A binder for this site has to satisfy two kinds of chemistry at once. The target, an ABM domain-containing protein from the fungus Colletotrichum, presents a helical stretch rich in acidic side chains beside a hydrophobic patch formed by helix and strand. Covering the patch sheds water favorably, but covering a carboxylate is costly unless it gets a polar partner in return.

The target sequence: MATVFQVTVHVHPRDVSRFLEASEPTIEKMKRESELMYFEMYQMHDSPGTIIWIEKWSEPVDWILKHQMTKDYYNDYFDATEPFYIKPRELKILSPLGPRYAYQKS

The starting nanobody: QVQLQESGGGLVQPGGSLRLSCSASGSNISSYDRGWYRQALGKQRELVANITPNGKPDYIDSVKGRFTISRDNAKNMVYLQMNSLKPEDTAVYFCNARLRLFTYRQDRYGYWGQGTQVTVSS

In silico complex, binder last:
Amino acid sequence: MATVFQVTVHVHPRDVSRFLEASEPTIEKMKRESELMYFEMYQMHDSPGTIIWIEKWSEPVDWILKHQMTKDYYNDYFDATEPFYIKPRELKILSPLGPRYAYQKS
Amino acid sequence: QVQLQESGGGLVQPGGSLRLSCSASGSNISSYDRGWYRQALGKQRELVANITPNGKPDYIDSVKGRFTISRDNAKNMVYLQMNSLKPEDTAVYFCNARLRLFTYRQDRYGYWGQGTQVTVSS
């Protein structure tokens, strides 16, 4: 059963490029995980310091929390990116509703 | 599965010191934030101190300069050295382990000990 994390971070607009650069090593490691099905980062249209991303994992939430989110490289991510936060990050854990409510053009 | 157990609580006079310890058994939690919370009689549980996997501490204002949190990842231990204790520090103290992707308000995915009583009284 797949699991989706929606993450929102808030940085000063002038720090967005540095925040993205600090995130890159962890993003590259995540992209090598066979369980990662989809990842994309977005900038909020009318709030340039607000960055939102989606991580879709092929495993249930309990597996992801126990096996994926315990990987040491996440500590490198948090150490590198937390200095940029201007307020706490937000995490929502979501379930896909199935193929009837999904579409991606190939 | 992780089991956490506190020790080191007790009765102490104002100005005294105690050192709390928290052992962990089961799965490796070296990548978790570790913390101490306290709950006084009739009050809500509150954060006291947190320490990241790399050893960076953080404290609530009322304990800064008096309490020191530390961890030993090799032994799966976290400690709270409590100096200059005051009657208002009287509470049950709980140790905690929480993944860094969660905030302190989302700690239901974490692990908790049973608590150890600290009483500061003349």
């Amino acid at each position: 059963m797949a699991t989706v994390f929606q993450v929102t971070v808030h940085v000063h607009p002038r720090d967005v490029s540095r925040f993205l650069e600090a995130s890159e090593p962890t993003i590259e490691k995540m992209k090598r995980e066979s369980e990662l099905m989809y990842f994309e980062m977005y900038q909020m249209h009318d709030s340039p310091g607000t960055i939102i991303w989606i991580e879709k994992w092929s495993e249930p939430v309990d597996w992801i929390l126990k096996h994926q989110m315990t990987k040491d490289y996440y500590n490198d991510y948090f150490d590198a990116t937390e200095p940029f936060y201007i307020k706490p990050r937000e995490l929502k854990i979501l379930s896909p509703l199935g193929p009837r409510y999904a579409y991606q053009k190939s | 599965q992780v089991q956490l157990q506190e020790s080191g609580g007790g009765l102490v006079q104002p100005g005294g010191s105690l050192r709390l310890s928290c052992s962990a058994s089961g799965s490796n939690i070296s990548s978790y934030d570790r913390g101490w919370y306290r709950q006084a009689l009739g009050k809500q549980r509150e954060l006291v101190a947190n320490i990241t996997p790399n050893g960076k501490p953080d404290y609530i204002d009322s304990v800064k300069g008096r309490f020191t949190i530390s961890r030993d990842n090799a032994k799966n231990m976290v400690y709270l050295q409590m100096n200059s204790l005051k009657p208002e520090d009287t509470a049950v103290y709980f140790c905690n382990a929480r993944l860094r992707l969660f905030t302190y308000r989302q700690d239901r995915y974490g692990y908790w000990g049973q608590g150890t009583q600290v009483t500061v009284s003349s």

Numbering runs sequentially along each chain, with no antibody scheme. All structures and outcomes here come from computation, and none was measured. Each step makes substitutions in the nanobody and is compared with the baseline, the best design up to that point.

## Position 31

What does Ser31 to Ala do in CDR1? It is predicted to be tolerated. Serine donates a hydrogen bond to the backbone of the target's Thr70, whereas alanine simply rests against that residue. The hydroxyl appears dispensable, but with no gain, the baseline stays.

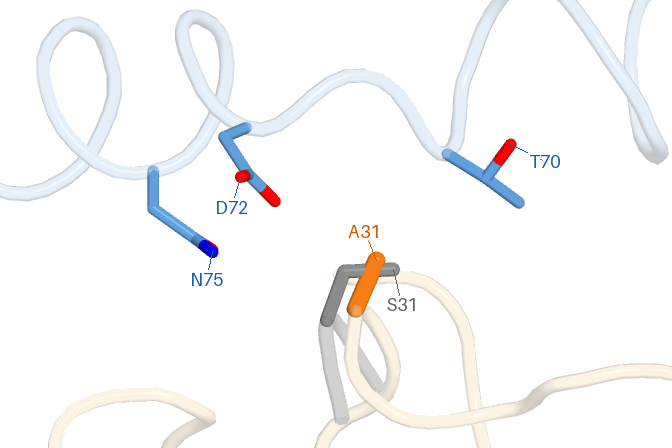
Ser31 to Ala beside the target's Thr70, Asp72 and Asn75, with the old side chain gray, the new one orange and target residues blue. These views use one predicted model apiece and draw its polar contacts as dashes; the text counts only contacts that most of the models share.

## Position 100

How does Arg100 to Gly fare in CDR3? Predicted affinity is far lower. Arginine forms salt bridges with the target's Asp79 and Glu82, hydrogen-bonds to Asn75 and lies against Phe78. Glycine has no side chain for any of this, and the variant cannot be placed reliably on the target.

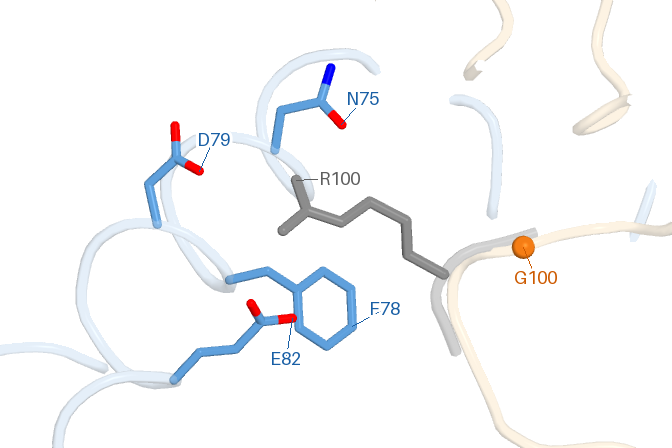
Arg100 to Gly, with the target's Asn75, Phe78, Asp79 and Glu82.

## Positions 32 and 102

What comes of pairing Tyr32 to Trp with Phe102 to Tyr? The pair is predicted to weaken binding. Trp32 in CDR1 settles against the target's Thr70, which tyrosine only grazed. In CDR3, Tyr102 keeps the target's Leu65 and Leu91 but loses Ile93. A hydroxyl may suit that greasy surface poorly, though either substitution could be responsible.

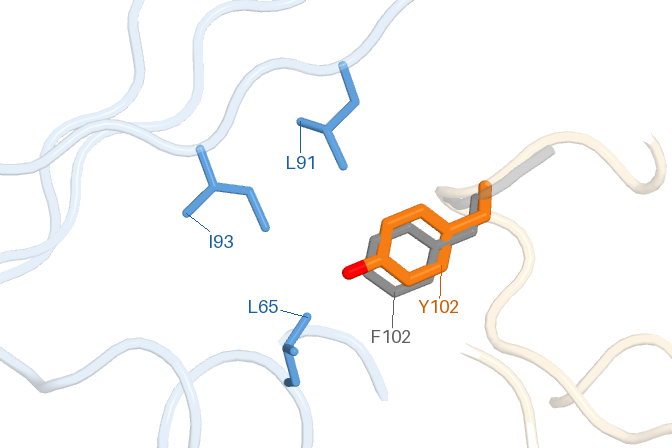
Phe102 to Tyr, with the target's Leu65, Leu91 and Ile93.

## Position 101

What happens with Leu101 to Ser in CDR3? The design ranks about level, so the baseline stands. Serine gives up the target's Phe5 and Leu91 but retains Met69 and the backbone hydrogen bond to Arg89, which needs no particular side chain. The binder's Phe102 picks up Met69 and its Tyr109 reaches Ile93, perhaps compensating.

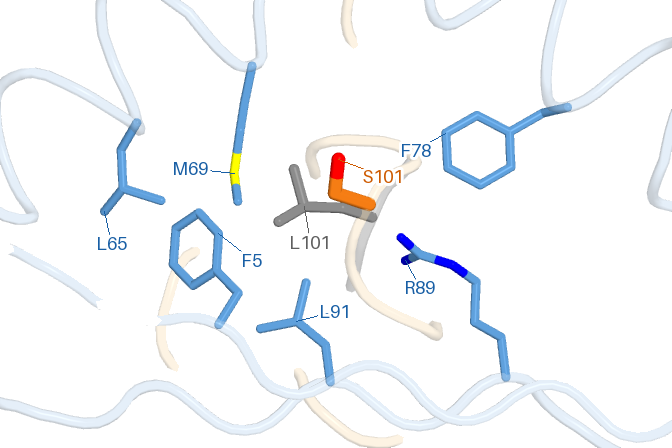
Leu101 to Ser among the target's Phe5, Leu65, Met69, Phe78, Arg89 and Leu91.

## Positions 32 and 100

What do Tyr32 to Thr and Arg100 to Lys do together? They are expected to hurt badly, and no dependable pose emerges. Lysine keeps the positive charge but lacks arginine's broad guanidinium group, which can serve several target partners at once. That is a plausible cause, although the smaller residue at 32 may contribute.

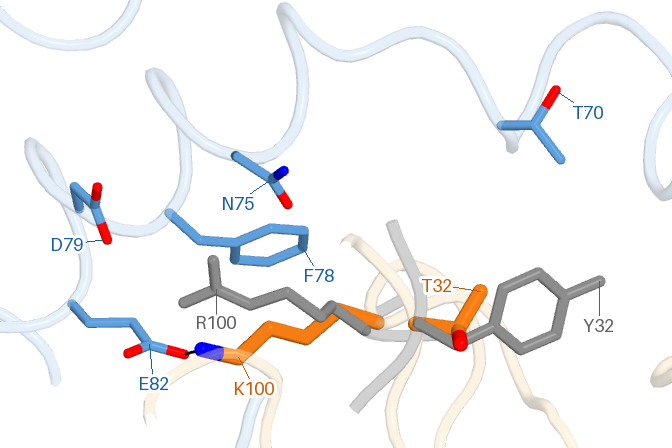
Arg100 to Lys and Tyr32 to Thr, with the target's Thr70, Asn75, Phe78, Asp79 and Glu82.

## Position 109

What is the effect of Tyr109 to Leu in CDR3? It is predicted to be severely damaging. Tyrosine leans on the target's Leu65, and with leucine the binding geometry becomes uncertain. One hydrophobic contact hardly explains so large a loss, so tyrosine may also support the loop's shape.

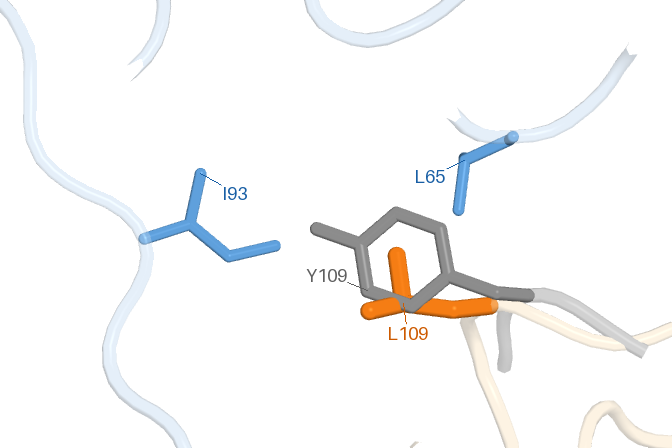
Tyr109 to Leu near the target's Leu65 and Ile93.

## Positions 54 and 103

How about Asn54 to Tyr with Thr103 to Trp? This variant ranks far lower and has no trustworthy pose. In the baseline, Asn54 in CDR2 hydrogen-bonds to the target's Asp79, while Thr103 in CDR3 just brushes Arg89. Either large ring might crowd these polar surroundings.

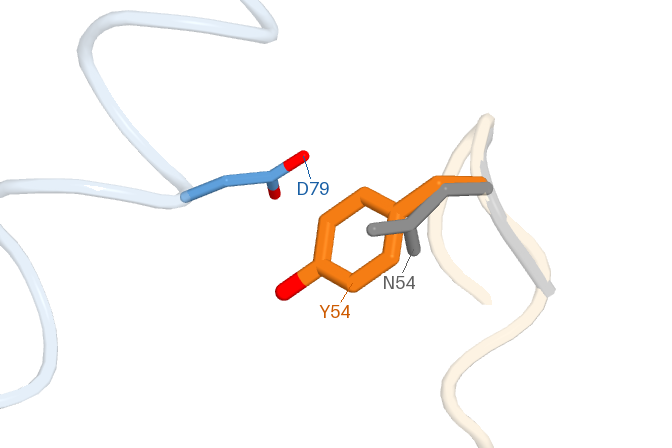
Asn54 to Tyr by the target's Asp79, with the variant overlaid on the baseline's pose.

## Positions 99 and 101

Where do Leu99 to Val and Leu101 to Phe lead? Predicted affinity is lower, and the placement is doubtful. These CDR3 leucines both touch the target's Met69, with Leu99 also covering Leu65, and Leu101 covering Phe5 and Leu91. Shortening one and enlarging the other preserves hydrophobicity, so shape is the likelier problem.

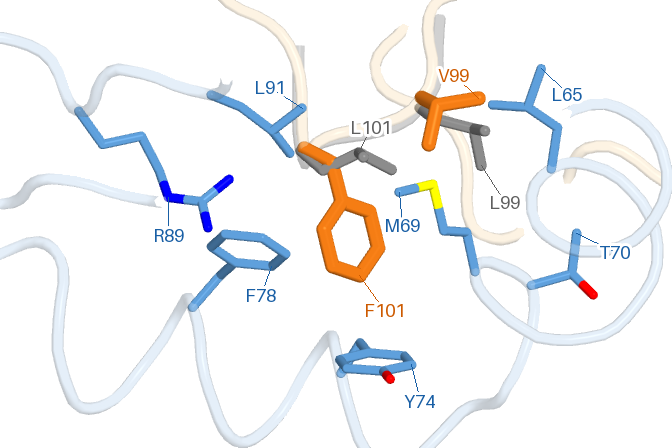
Leu101 to Phe and Leu99 to Val, with the target's Leu65, Met69, Thr70, Tyr74, Phe78, Arg89 and Leu91.

## Positions 31 and 100

What follows from Ser31 to His plus Arg100 to Asn? Binding is predicted to weaken sharply, and the complex cannot be modelled with confidence. Asparagine is short and neutral, unable to replace the salt bridges to the target's Asp79 and Glu82. Histidine's added bulk near the target's Thr70 could also matter.

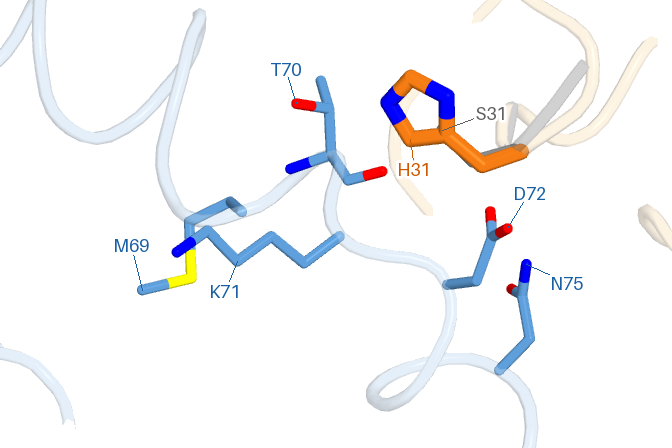
Ser31 to His, overlaid on the baseline's pose, with the target's Met69, Thr70, Lys71, Asp72 and Asn75.

## Positions 100 and 102

How do Arg100 to Glu and Phe102 to Val combine? They are predicted to do heavy damage, leaving no credible pose. Glutamate would bring negative charge toward the target's Asp79 and Glu82, while valine offers less surface to Leu65, Leu91 and Ile93. Both halves of the interface probably suffer.

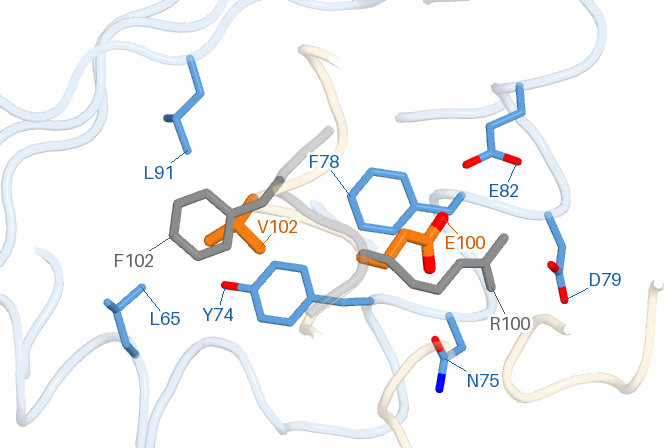
Arg100 to Glu and Phe102 to Val, overlaid on the baseline's pose, with the target's Leu65, Tyr74, Asn75, Phe78, Asp79, Glu82 and Leu91.

## Positions 31 and 109

What about Ser31 to Thr alongside Tyr109 to Met? The design ranks much lower, with its orientation unresolved. Threonine keeps a hydroxyl but adds a branch near the target's Thr70, and methionine removes the ring that meets Leu65. The earlier leucine result casts suspicion on position 109 without clearing threonine.

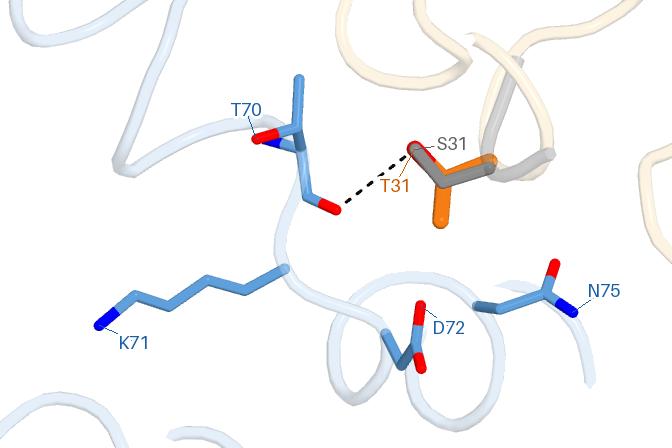
Ser31 to Thr, with the target's Thr70, Lys71, Asp72 and Asn75.

## Positions 54 and 109

What do Asn54 to Tyr and Tyr109 to Trp yield? A steep drop in predicted affinity, with no reliable pose. Tryptophan is aromatic but wider than the tyrosine beside the target's Leu65. Because Tyr54 also appeared in an earlier low-ranking pair, this step cannot show whether tryptophan alone would fit.

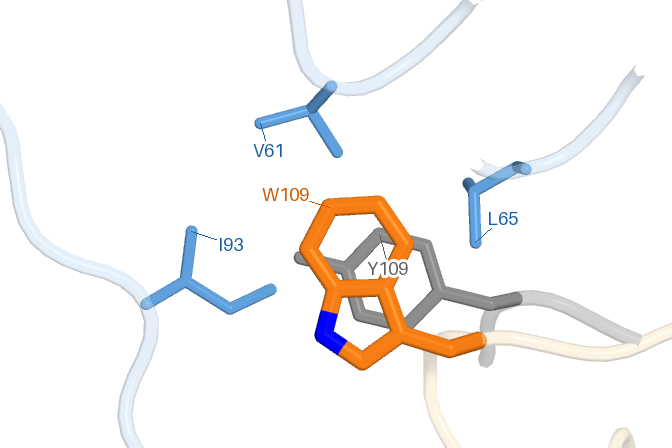
Tyr109 to Trp, with the target's Val61, Leu65 and Ile93.

## Position 100 again

How does Arg100 to Phe play out? It is expected to hurt greatly, and the pose is again uncertain. A phenyl ring could in principle pack against the target's Phe78, but offers no charge or hydrogen-bond donor to Asn75, Asp79 and Glu82. Bulk apparently cannot replace those interactions.

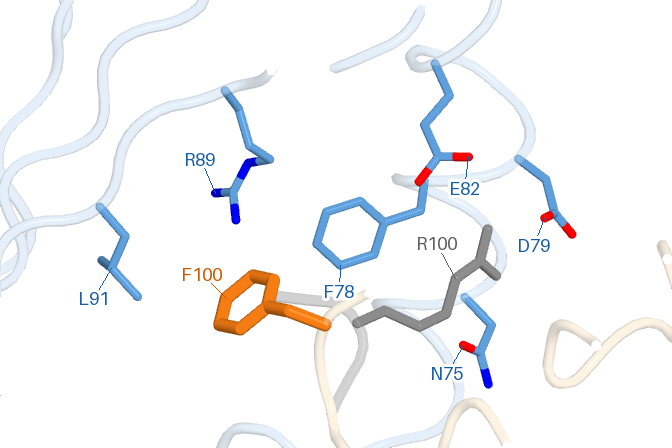
Arg100 to Phe, overlaid on the baseline's pose, with the target's Asn75, Phe78, Asp79, Glu82, Arg89 and Leu91.

## Positions 99 and 106

What results from Leu99 to Ile with Gln106 to Met? Predicted binding is much weaker, and no convincing arrangement is found. Isoleucine branches closer to the backbone, which may spoil the fit against the target's Leu65 and Met69. Methionine, also in CDR3, cannot reproduce glutamine's hydrogen bond to the backbone of the target's Leu91. Their effects cannot be separated.

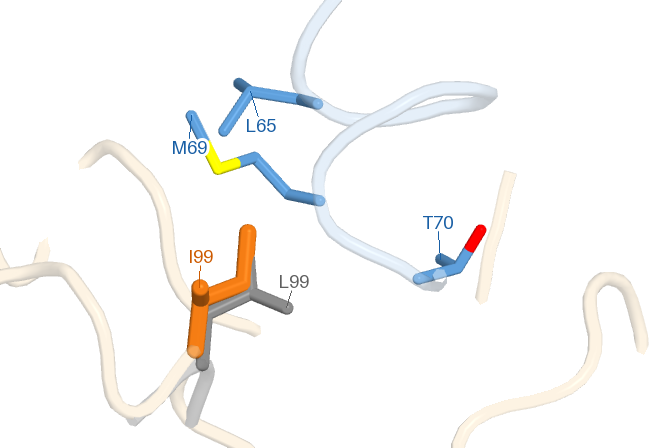
Leu99 to Ile, with the target's Leu65, Met69 and Thr70.

## Position 54

What does Asn54 to Arg bring? It is predicted to strengthen binding, and this design becomes the baseline. Asparagine made one hydrogen bond, to the target's Asp79. Arginine forms salt bridges with Asp72, Asp76 and Asp79 and lies along Asn75. A long, positive side chain seems well matched to this acidic cluster. Elsewhere, the binder's Ser31 loses its hydrogen bond and Tyr109 gains contact with the target's Ile93.

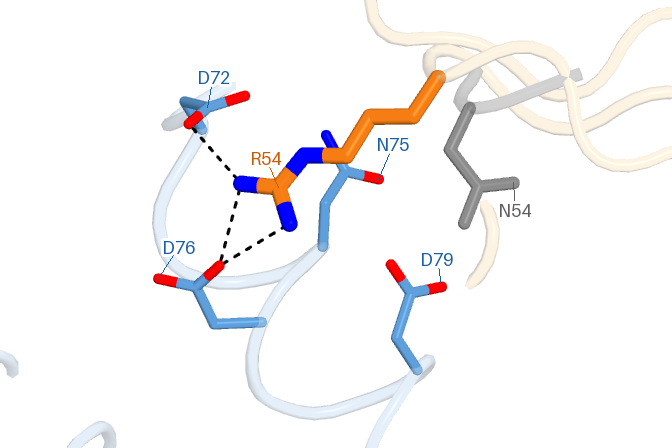
Asn54 to Arg, with the target's Asp72, Asn75, Asp76 and Asp79.

## Positions 31 and 101

How do Ser31 to Ala and Leu101 to Ile fare on this baseline? The pair is predicted to be advantageous, and both are carried forward. Alanine sits against the target's Thr70 as serine now did. Isoleucine keeps leucine's contacts and adds the target's Phe78, suggesting a fuller fit to the hydrophobic patch. Ala31 alone made little difference earlier, but on another background, so the credit remains shared.

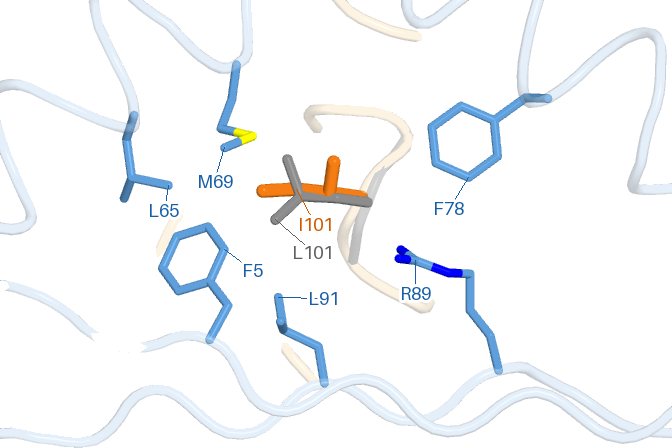
Leu101 to Ile among the target's Phe5, Leu65, Met69, Phe78, Arg89 and Leu91.

## Position 58

What does Asp58 to Glu do in CDR2? Predicted affinity is essentially unchanged, and the substitution is not kept. Neither residue makes lasting contact with the target, and the charge stays the same, so an extra methylene presumably has little to affect.

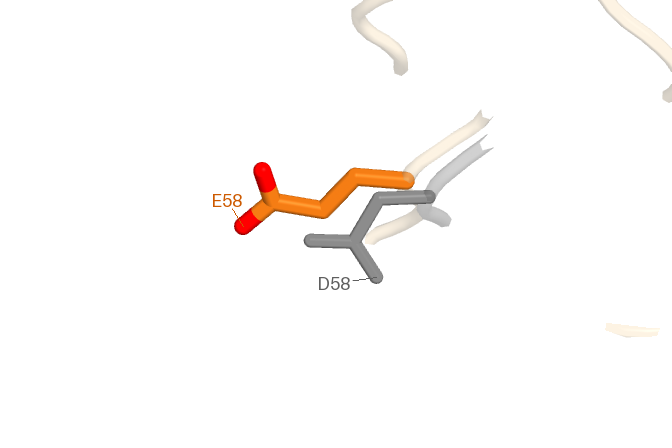
Asp58 to Glu, with no target residue near enough to show.

## Positions 53 and 99

What is the result of Pro53 to Lys with Leu99 to His? The design ranks far lower. Lys53 in CDR2 trades proline's contact with the target's Asn75 for a salt bridge to Asp79. His99 leaves the target's Leu65 and Thr70, touching Met69 and Tyr74 and hydrogen-bonding to the Met69 backbone. The nanobody shifts, and its Arg54 loses the target's Asp72 and Asn75. The new polar contacts seem not to repay the disrupted fit.

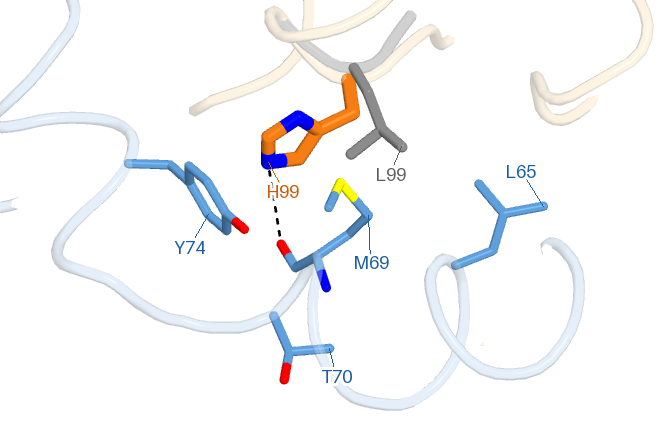
Leu99 to His, with the target's Leu65, Met69, Thr70 and Tyr74.

## Positions 33 and 107

What do Asp33 to Val and Asp107 to Glu amount to? Predicted affinity is higher, and both join the baseline. Neither position, in CDR1 and CDR3 respectively, touches the target steadily before or after, so their own contacts do not explain the gain. The binder's Asn28 does acquire a hydrogen bond to the target's Thr70. Subtle loop changes or one less negative charge near an acidic site might help.

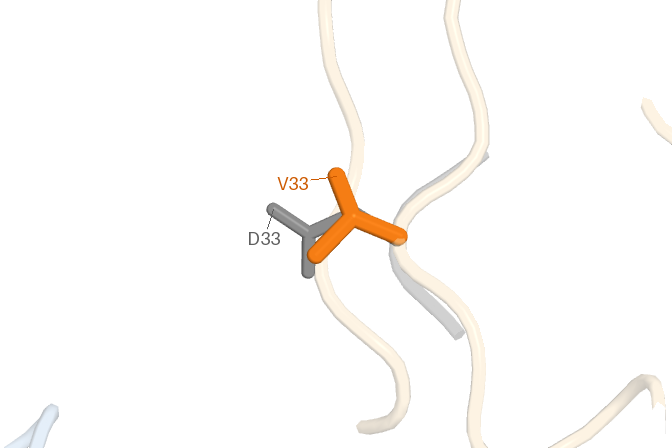
Asp33 to Val, with no target residue within drawing range.

## What the target wants

The best design overall carries Ala31, Val33, Arg54, Ile101 and Glu107. It ranks far above the starting nanobody, and its interface is predicted with confidence.

Its sequence: QVQLQESGGGLVQPGGSLRLSCSASGSNISAYVRGWYRQALGKQRELVANITPRGKPDYIDSVKGRFTISRDNAKNMVYLQMNSLKPEDTAVYFCNARLRIFTYRQERYGYWGQGTQVTVSS

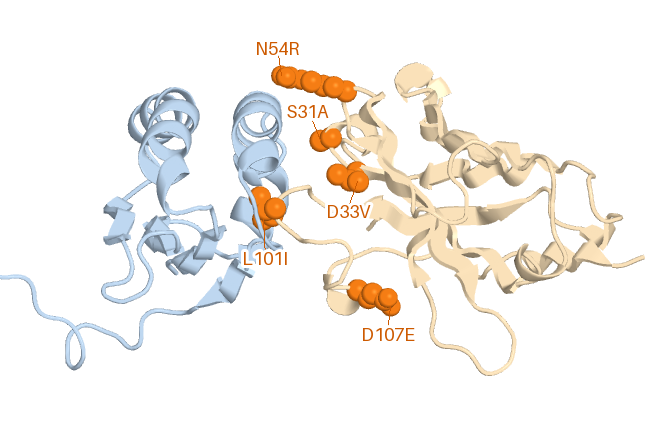
The final complex, with the target pale blue, the binder pale orange and side chains that differ from the start as orange spheres.

The predictions favor arginine at binder positions 54 and 100, together engaging the target's Asp72, Asp76, Asp79 and Glu82. Every variant lacking Arg100 ranks far lower, even one with lysine.

For the hydrophobic patch, they favor the binder's Leu99, Ile101 and Phe102, which cover the target's Phe5, Leu65, Met69, Phe78, Leu91 and Ile93, with the binder's Tyr109 alongside. Position 101 is the most forgiving of these, while the case for Leu99 and Phe102 rests on paired substitutions. A small residue suffices at 31.

The predictions argue against removing or reversing the charge at 100 and against an aliphatic residue at 109. More tentatively, they disfavor tyrosine at 54, polar groups at 99 or 102, and new salt bridges that come at the cost of the existing fit.